# Fitting a nanobody to the strands of a Leviviricetes coat protein

A surface made mostly of β-strands poses an awkward chemical problem. On this Leviviricetes coat protein, threonines and a few greasy side chains lie among arginines and acidic residues. A binder has to cover the nonpolar parts without stranding charges or hydrogen-bonding groups away from water.

Target sequence: MLGNTLTFTVNGSAVTLTRIRDDNYSSEYRLRTTTDEYRAFVRNSNYADKKRPGRSVDRHQIEFTREVFPVAPATVSFIRKSYLTLENDKGDSVTEPVFMASALCNAATASTNALLTSVINNEA

Starting nanobody: EVQLVESGGGQVETGGSLRLSCQASGSTSSIEVTAWFRQRPGKEREFVATIIVKDGSTTYGSSVKGRFTISRDNAKSTVYLQMNSLKPEDTAVYYCYADWYKDYSWGQGTQVTVSS

The two are predicted to dock like this:
């Protein structure tokens, strides 16, 4: 079972979310202030791979979401979401898929978020 | 709706103790989690401790673990923060936070000052 908190560093500031719901396969964390709301979700599921009969795939996802409340004259929030999804074949190593996910995260954030910055500006 | 009122703040010498209280009023039966945050001078608000209503489990920020204890009295709808072995760097405004899924509340805060 994951712990009672998750902490994310957003542009140098630590944001600690507290767990508000959970079940056997998922958990939800939240911190809400007068200016914004942070949510995080952890989800574990599986599915049968239609292209490889007999193969079950485990799916794991971490979501981090921020709603920024409007400041007058604006009336609509901004929503910012990020997801990390890991998939592994059932019965495979539980460490090798973590290496793949770590490699993705490292590449995305390297050189002061260079890849993330390129992608958000529609470079491909 | 839930209103939160902190009390028990004050001035204390290094090494001393204080007990903060967070009294909840209103529709308190729906609260899912209660937490303490603090804002030190010139710093952003930071997590201190939380207690989960469902199972009473607790979690602490690394700077206070072993020195602070969060607890809850369901009959009084009150959450406490027992602060022991206080240090000057614990000087802050301490805020109570409660969350019940569709809504949330913050207290106004209570000042804790730890003198050398």
């Amino acid at each position: 079972m994951l712990g009672n908190t998750l902490t994310f560093t957003v542009n140098g500031s630590a944001v600690t979310l507290t767990r508000i719901r959970d079940d056997n396969y998922s958990s939800e964390y939240r911190l809400r202030t007068t200016t914004d709301e942070y949510r995080a979700f952890v989800r574990n599921s599986n599915y049968a791979d239609k292209k490889r009969p007999g193969r079950s795939v485990d799916r794991h996802q971490i979501e981090f979401t921020r709603e920024v409340f409007p400041v007058a004259p604006a009336t609509v929030s901004f929503i910012r979401k990020s997801y990390l999804t890991l998939e592994n074949d059932k019965g495979d190593s539980v460490t090798e898929p973590v290496f793949m996910a770590s490699a993705l995260c490292n590449a995305a954030t390297a050189s002061t978020n260079a890849l993330l910055t390129s992608v958000i500006n529609n470079e491909a | 709706e839930v209103q939160l009122v902190e009390s028990g703040g004050g001035q204390v010498e290094t090494g001393g103790s204080l007990r903060l209280s967070c009294q909840a009023s209103g529709s308190t039966s729906s609260i899912e989690v209660t937490a303490w945050f603090r804002q030190r001078p010139g710093k952003e608000r930071e997590f201190v401790a939380t207690i989960i209503v469902k199972d009473g489990s607790t979690t602490y920020g690394s700077s206070v673990k072993g020195r602070f204890t969060i607890s809850r009295d369901n009959a009084k709808s009150t959450v406490y923060l027992q602060m022991n072995s206080l240090k000057p760097e614990d000087t802050a405004v301490y805020y109570c936070y409660a969350d019940w899924y569709k809504d949330y509340s913050w207290g106004q805060g209570t000042q804790v000052t730890v003198s050398s």

Numbering runs sequentially along each chain and follows no antibody scheme. The structures and binding effects described here are all computed, with none measured at the bench. Each variant edits one nanobody residue and is compared with the reference, the best design up to that point.

## Asp55→Ser

This edit is predicted to destabilize the complex severely. Asp55, in CDR2, has no lasting contact with the target, yet with serine the model cannot place the nanobody reliably. The contacts offer no explanation.

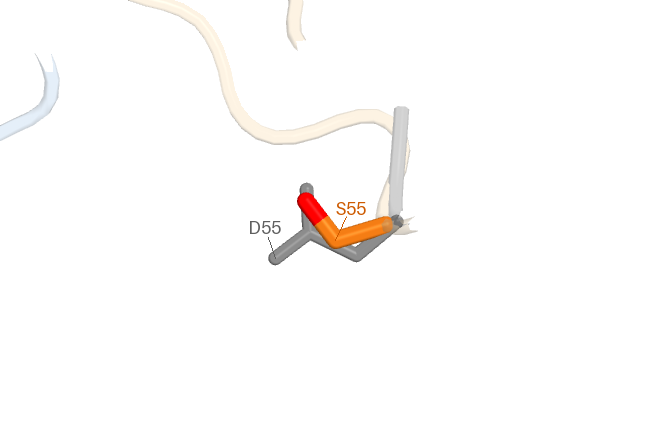
Asp55→Ser, with no target residue near enough to draw; close-ups show old side chains in gray, new ones in orange and target residues in blue. Each close-up shows one of several predicted models, with close polar atoms joined by dashes; the text goes by what most predictions agree on, which may be fewer bonds.

## Val33→Gln

A large destabilization is predicted. In CDR1, Val33 only grazes the target's Thr18, Arg19 and Ile20. Glutamine leaves the binding mode uncertain, perhaps because a longer, polar side chain fits poorly here.

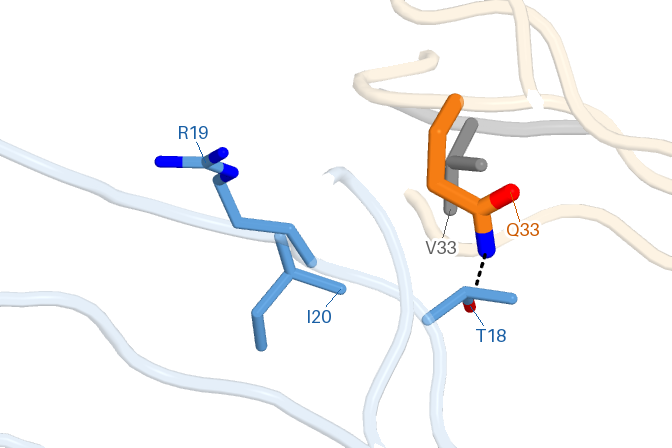
Val33→Gln beside target Thr18, Arg19 and Ile20.

## Ile52→Pro

Proline is predicted to destabilize the complex. Ile52 in CDR2 rests against target Asn4, whereas the variant finds no convincing position. Proline removes a backbone NH and restricts the chain, which may distort CDR2.

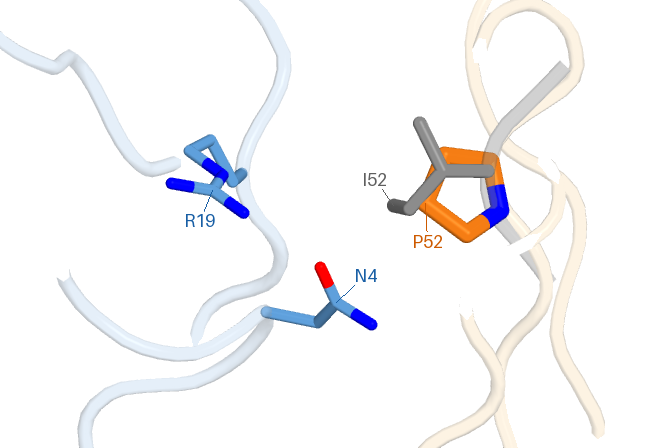
Ile52→Pro laid onto the reference pose, near target Asn4 and Arg19.

## Tyr104→Arg

The complex is predicted to be much less stable. Tyr104 in CDR3 lies against target Arg32 and Thr33 and hydrogen-bonds to the Thr33 backbone. Arginine brings positive charge to an already basic patch, and no reliable arrangement emerges.

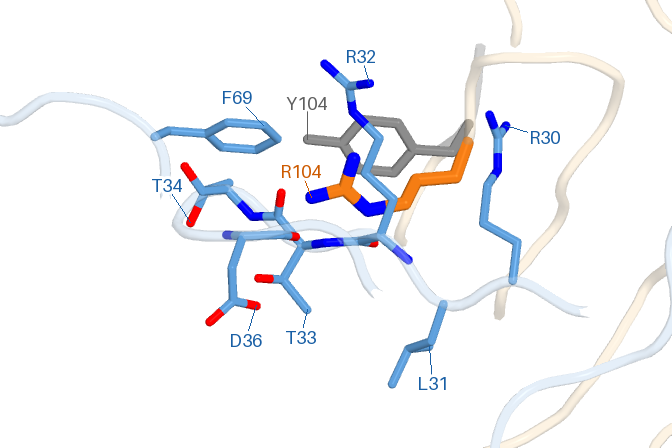
Tyr104→Arg overlaid on the reference pose, with target residues including Arg30, Arg32 and Thr33.

## Tyr104→Ser

Serine is also predicted to destabilize the complex sharply. It keeps a hydroxyl but lacks tyrosine's reach and flat face, and the docking becomes uncertain. Since a neutral replacement fares badly too, losing the ring is the likelier common cause.

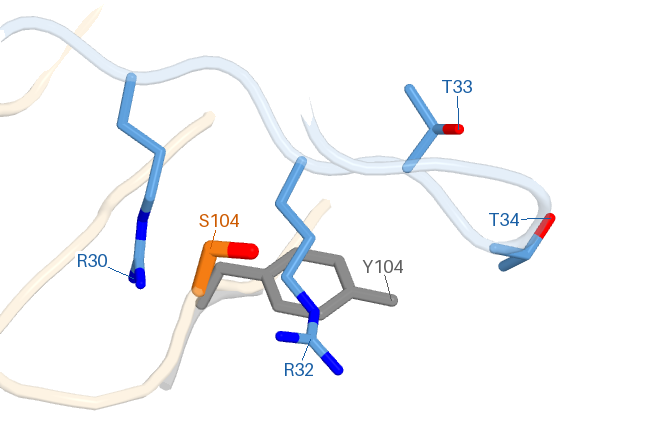
Tyr104→Ser on the reference pose, near target Arg30, Arg32, Thr33 and Thr34.

## Trp100→Leu

This edit is predicted to stabilize the complex greatly. Neither side chain at this CDR3 position keeps steady contact with the target, but the nanobody's Val33 now settles against target Thr18. Shedding the bulky indole may let the loops seat better. Leu100 enters the reference.

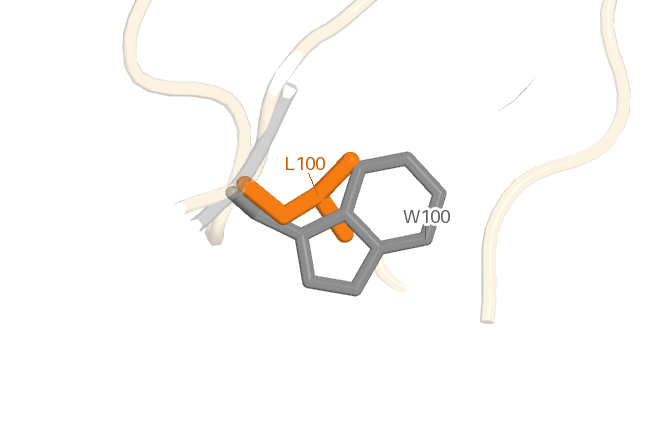
Trp100→Leu, with no target residue close enough to show.

## Asp99→Asn

The amide is predicted to destabilize the complex. Asp99 in CDR3 touches target Ile20 and forms a salt bridge with Arg30. Asparagine keeps the Ile20 contact and hydrogen-bonds to Thr18 and the Arg30 backbone, while the nanobody's Leu100 gains a backbone bond to Arg30.

However, the salt bridge is gone, and the nanobody's Tyr101 loses its Ile20 contact and its hydrogen bond to Arg21. The new bonds apparently cannot make up for these losses.

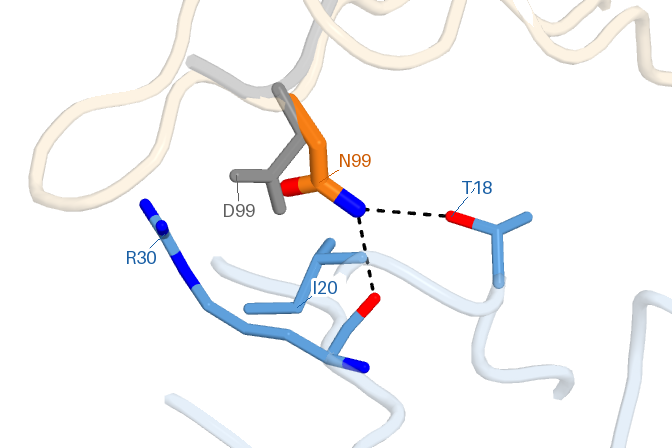
Asp99→Asn among target Thr18, Ile20 and Arg30.

## Thr59→Ile

Predicted stability falls steeply. Thr59 in CDR2 hydrogen-bonds to target Asn4 and sits against Thr5. Isoleucine keeps the branched shape but has no hydroxyl, which may be why the model no longer settles on a pose.

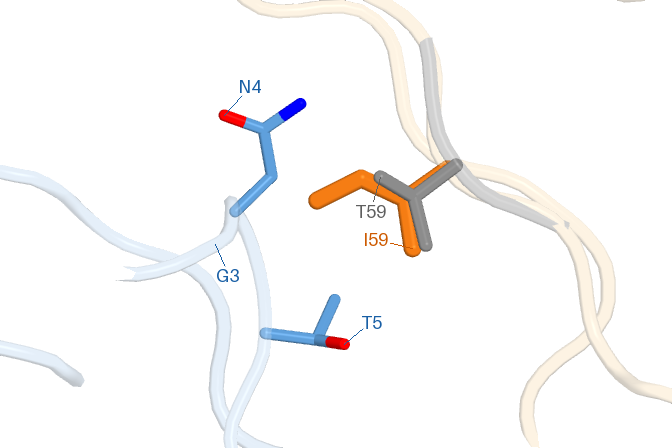
Thr59→Ile placed on the reference pose, by target Gly3, Asn4 and Thr5.

## Tyr97→Gln

Glutamine is predicted to destabilize the complex strongly. Tyr97, at the base of CDR3, meets target Leu31 and hydrogen-bonds to the Arg32 backbone. A flexible amide may reproduce neither interaction, and the variant has no dependable placement.

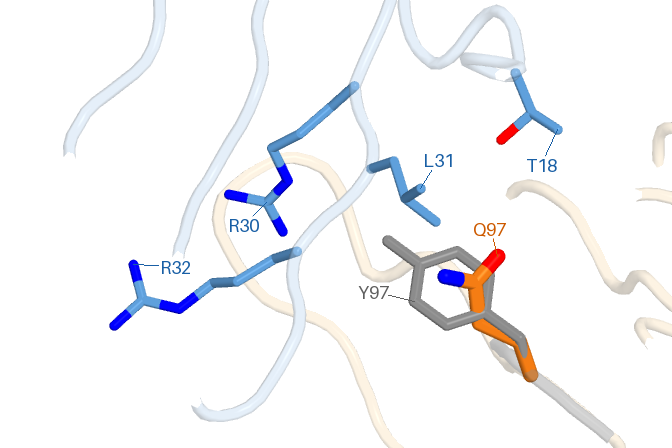
Tyr97→Gln on the reference pose, facing target Thr18, Arg30, Leu31 and Arg32.

## Val33→Glu

The prediction is a far less stable complex. Val33 now lies against target Thr18, and glutamate leaves the interface unresolved. Despite the arginines nearby, this spot may be too confined for a carboxylate.

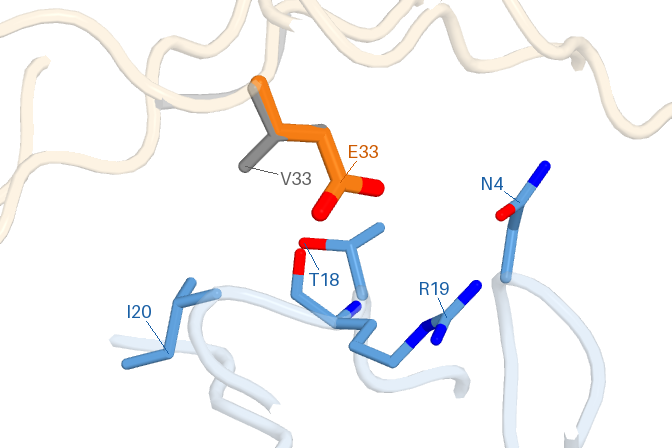
Val33→Glu overlaid on the reference pose, near target Asn4, Thr18, Arg19 and Ile20.

## Tyr97→Leu

Leucine is predicted to destabilize the complex heavily. It cannot make tyrosine's hydrogen bond to the target's Arg32 backbone, and no trustworthy pose results. Being hydrophobic near target Leu31 is apparently not enough.

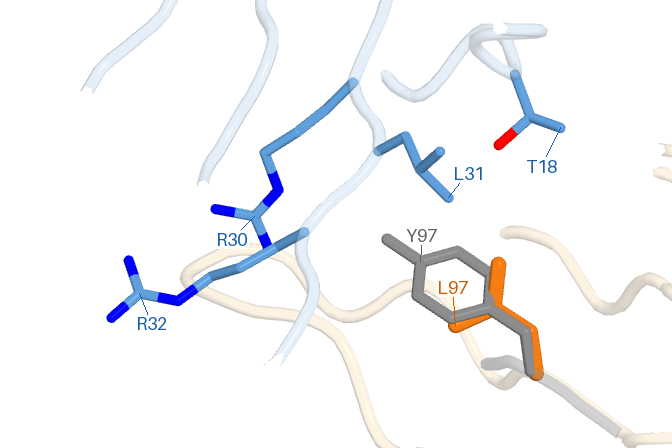
Tyr97→Leu on the reference pose, with target Thr18, Arg30, Leu31 and Arg32.

## Tyr101→Lys

This swap is predicted to destabilize the complex. Tyr101 in CDR3 covers target Ile20 and Arg21 and hydrogen-bonds to the latter. Lysine retains the backbone bond to target Arg30, but gives up the ring's contacts and puts a positive charge near Arg21, probably adding repulsion.

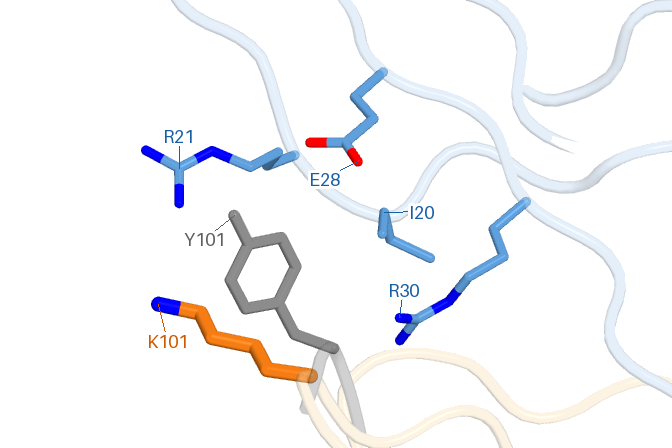
Tyr101→Lys beside target Ile20, Arg21, Glu28 and Arg30.

## Ile52→Gln

Here the edit is predicted to stabilize the complex. Glutamine preserves isoleucine's contact with target Asn4 and adds a hydrogen bond to the Arg19 backbone. Unlike proline, it likely reaches a polar partner without straining CDR2. Gln52 joins Leu100 in the reference.

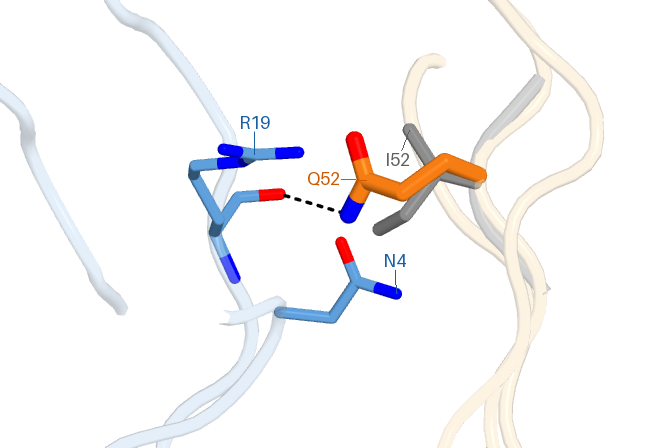
Ile52→Gln next to target Asn4 and Arg19.

## Asp103→Leu

A major loss of stability is predicted. Asp103 in CDR3 hydrogen-bonds through its backbone to target Arg30, whereas leucine only brushes that residue. Leucine has the same backbone groups, so the acidic side chain may help position the loop over this basic patch.

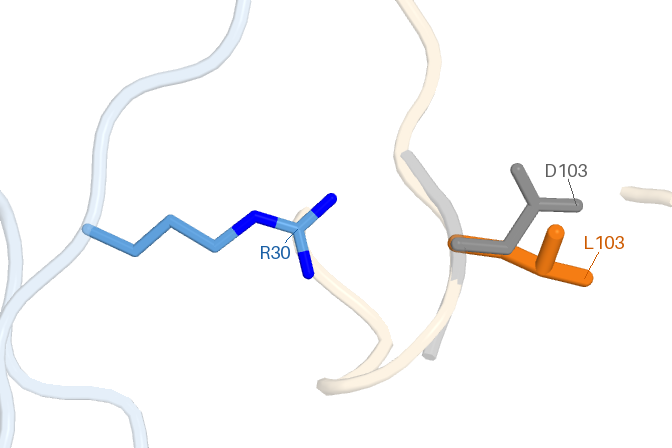
Asp103→Leu beside target Arg30.

## Val33→Ile

One extra carbon is predicted to destabilize the complex substantially. Both side chains contact target Thr18, so the contacts do not explain the difference. With glutamine and glutamate also disfavored, a tight size limit is plausible.

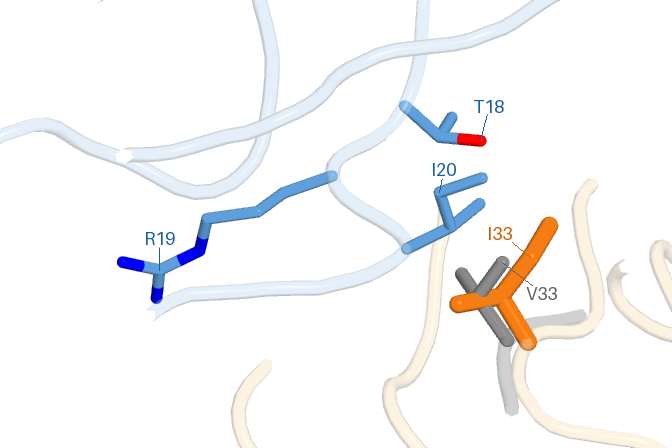
Val33→Ile against target Thr18, Arg19 and Ile20.

## Tyr97→Ser

Serine is predicted to stabilize the complex. It gives up tyrosine's contacts with target Leu31 and Arg32 and makes no steady ones itself, but its neighbors shift. The nanobody's Asp103 gains a salt bridge with Arg32, Tyr104 trades Thr33 for Arg30, and Val33 moves from Thr18 to Ile20.

A small residue may leave room for this rearrangement where glutamine and leucine do not, although those were tried before Gln52 was present. Ser97 is carried forward.

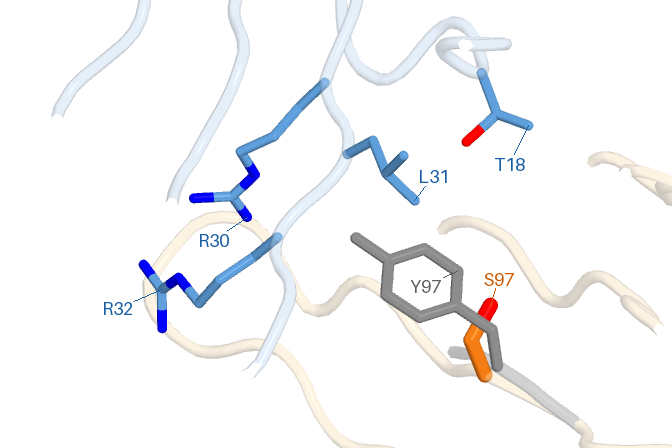
Tyr97→Ser facing target Thr18, Arg30, Leu31 and Arg32.

## Ser57→Met

Methionine is predicted to destabilize the complex drastically. Ser57 in CDR2 hydrogen-bonds to target Asn4. A long, nonpolar replacement removes the hydroxyl and may crowd the site, and the nanobody's placement becomes doubtful.

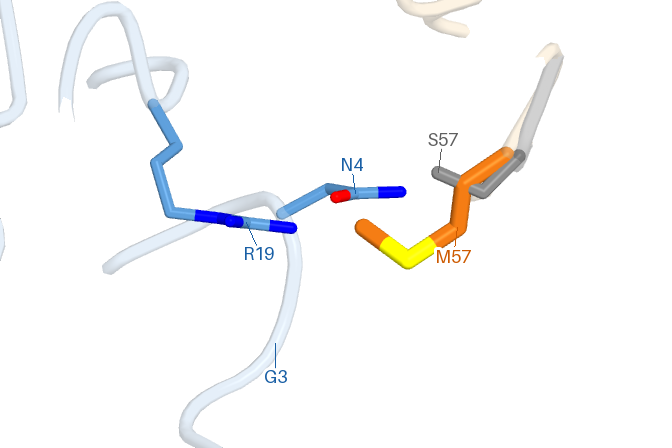
Ser57→Met laid onto the reference pose, near target Gly3, Asn4 and Arg19.

## Thr50→Val

The model predicts a greatly destabilized complex. Thr50 in CDR2 rests on target Thr18, and valine, though similar in shape, yields no clear binding mode. The hydroxyl seems to matter, but no hydrogen bond to the target accounts for it.

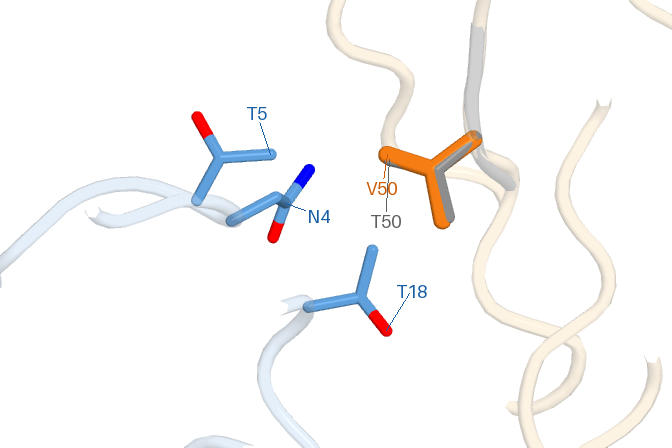
Thr50→Val on the reference pose, with target Asn4, Thr5 and Thr18.

## What this target wants from a binder

The best design combines Ile52→Gln, Tyr97→Ser and Trp100→Leu. Its interface is modelled with confidence, and the complex is predicted to be far more stable than the starting one.

Final nanobody: EVQLVESGGGQVETGGSLRLSCQASGSTSSIEVTAWFRQRPGKEREFVATIQVKDGSTTYGSSVKGRFTISRDNAKSTVYLQMNSLKPEDTAVYYCSADLYKDYSWGQGTQVTVSS

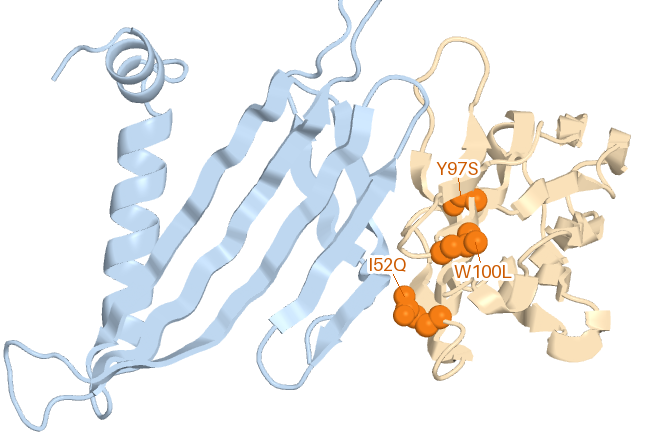
The final complex, with the target in pale blue, the nanobody in pale orange and the changed side chains as orange spheres.

Over the target's arginines, the predictions favor acids and aromatic rings. The nanobody's Asp99 pairs with Arg30, Asp103 with Arg32, and the unedited Glu32 with Arg21. Its Tyr101 covers target Ile20 and Arg21, while Tyr104 spans Arg30, Leu31 and Arg32.

Around target Asn4 and Thr18, they favor polar CDR2 residues: hydroxyls at nanobody positions 50, 57 and 59, and a glutamine at 52 that reaches the target's Arg19 backbone. Framework residues, untested here, complete the modelled interface, with Phe37 and Trp106 on target Leu31, Phe47 on Thr5 and Thr16, and Glu44 bonded to Ser13.

Elsewhere in the nanobody, the predictions favor modest size, with valine at 33, serine at 97 and leucine at 100, along with keeping Asp55. They argue against enlarging Val33, putting proline at 52, replacing the CDR2 hydroxyls with nonpolar groups, neutralizing Asp99 or Asp103, or trading Tyr101 or Tyr104 for a positive charge.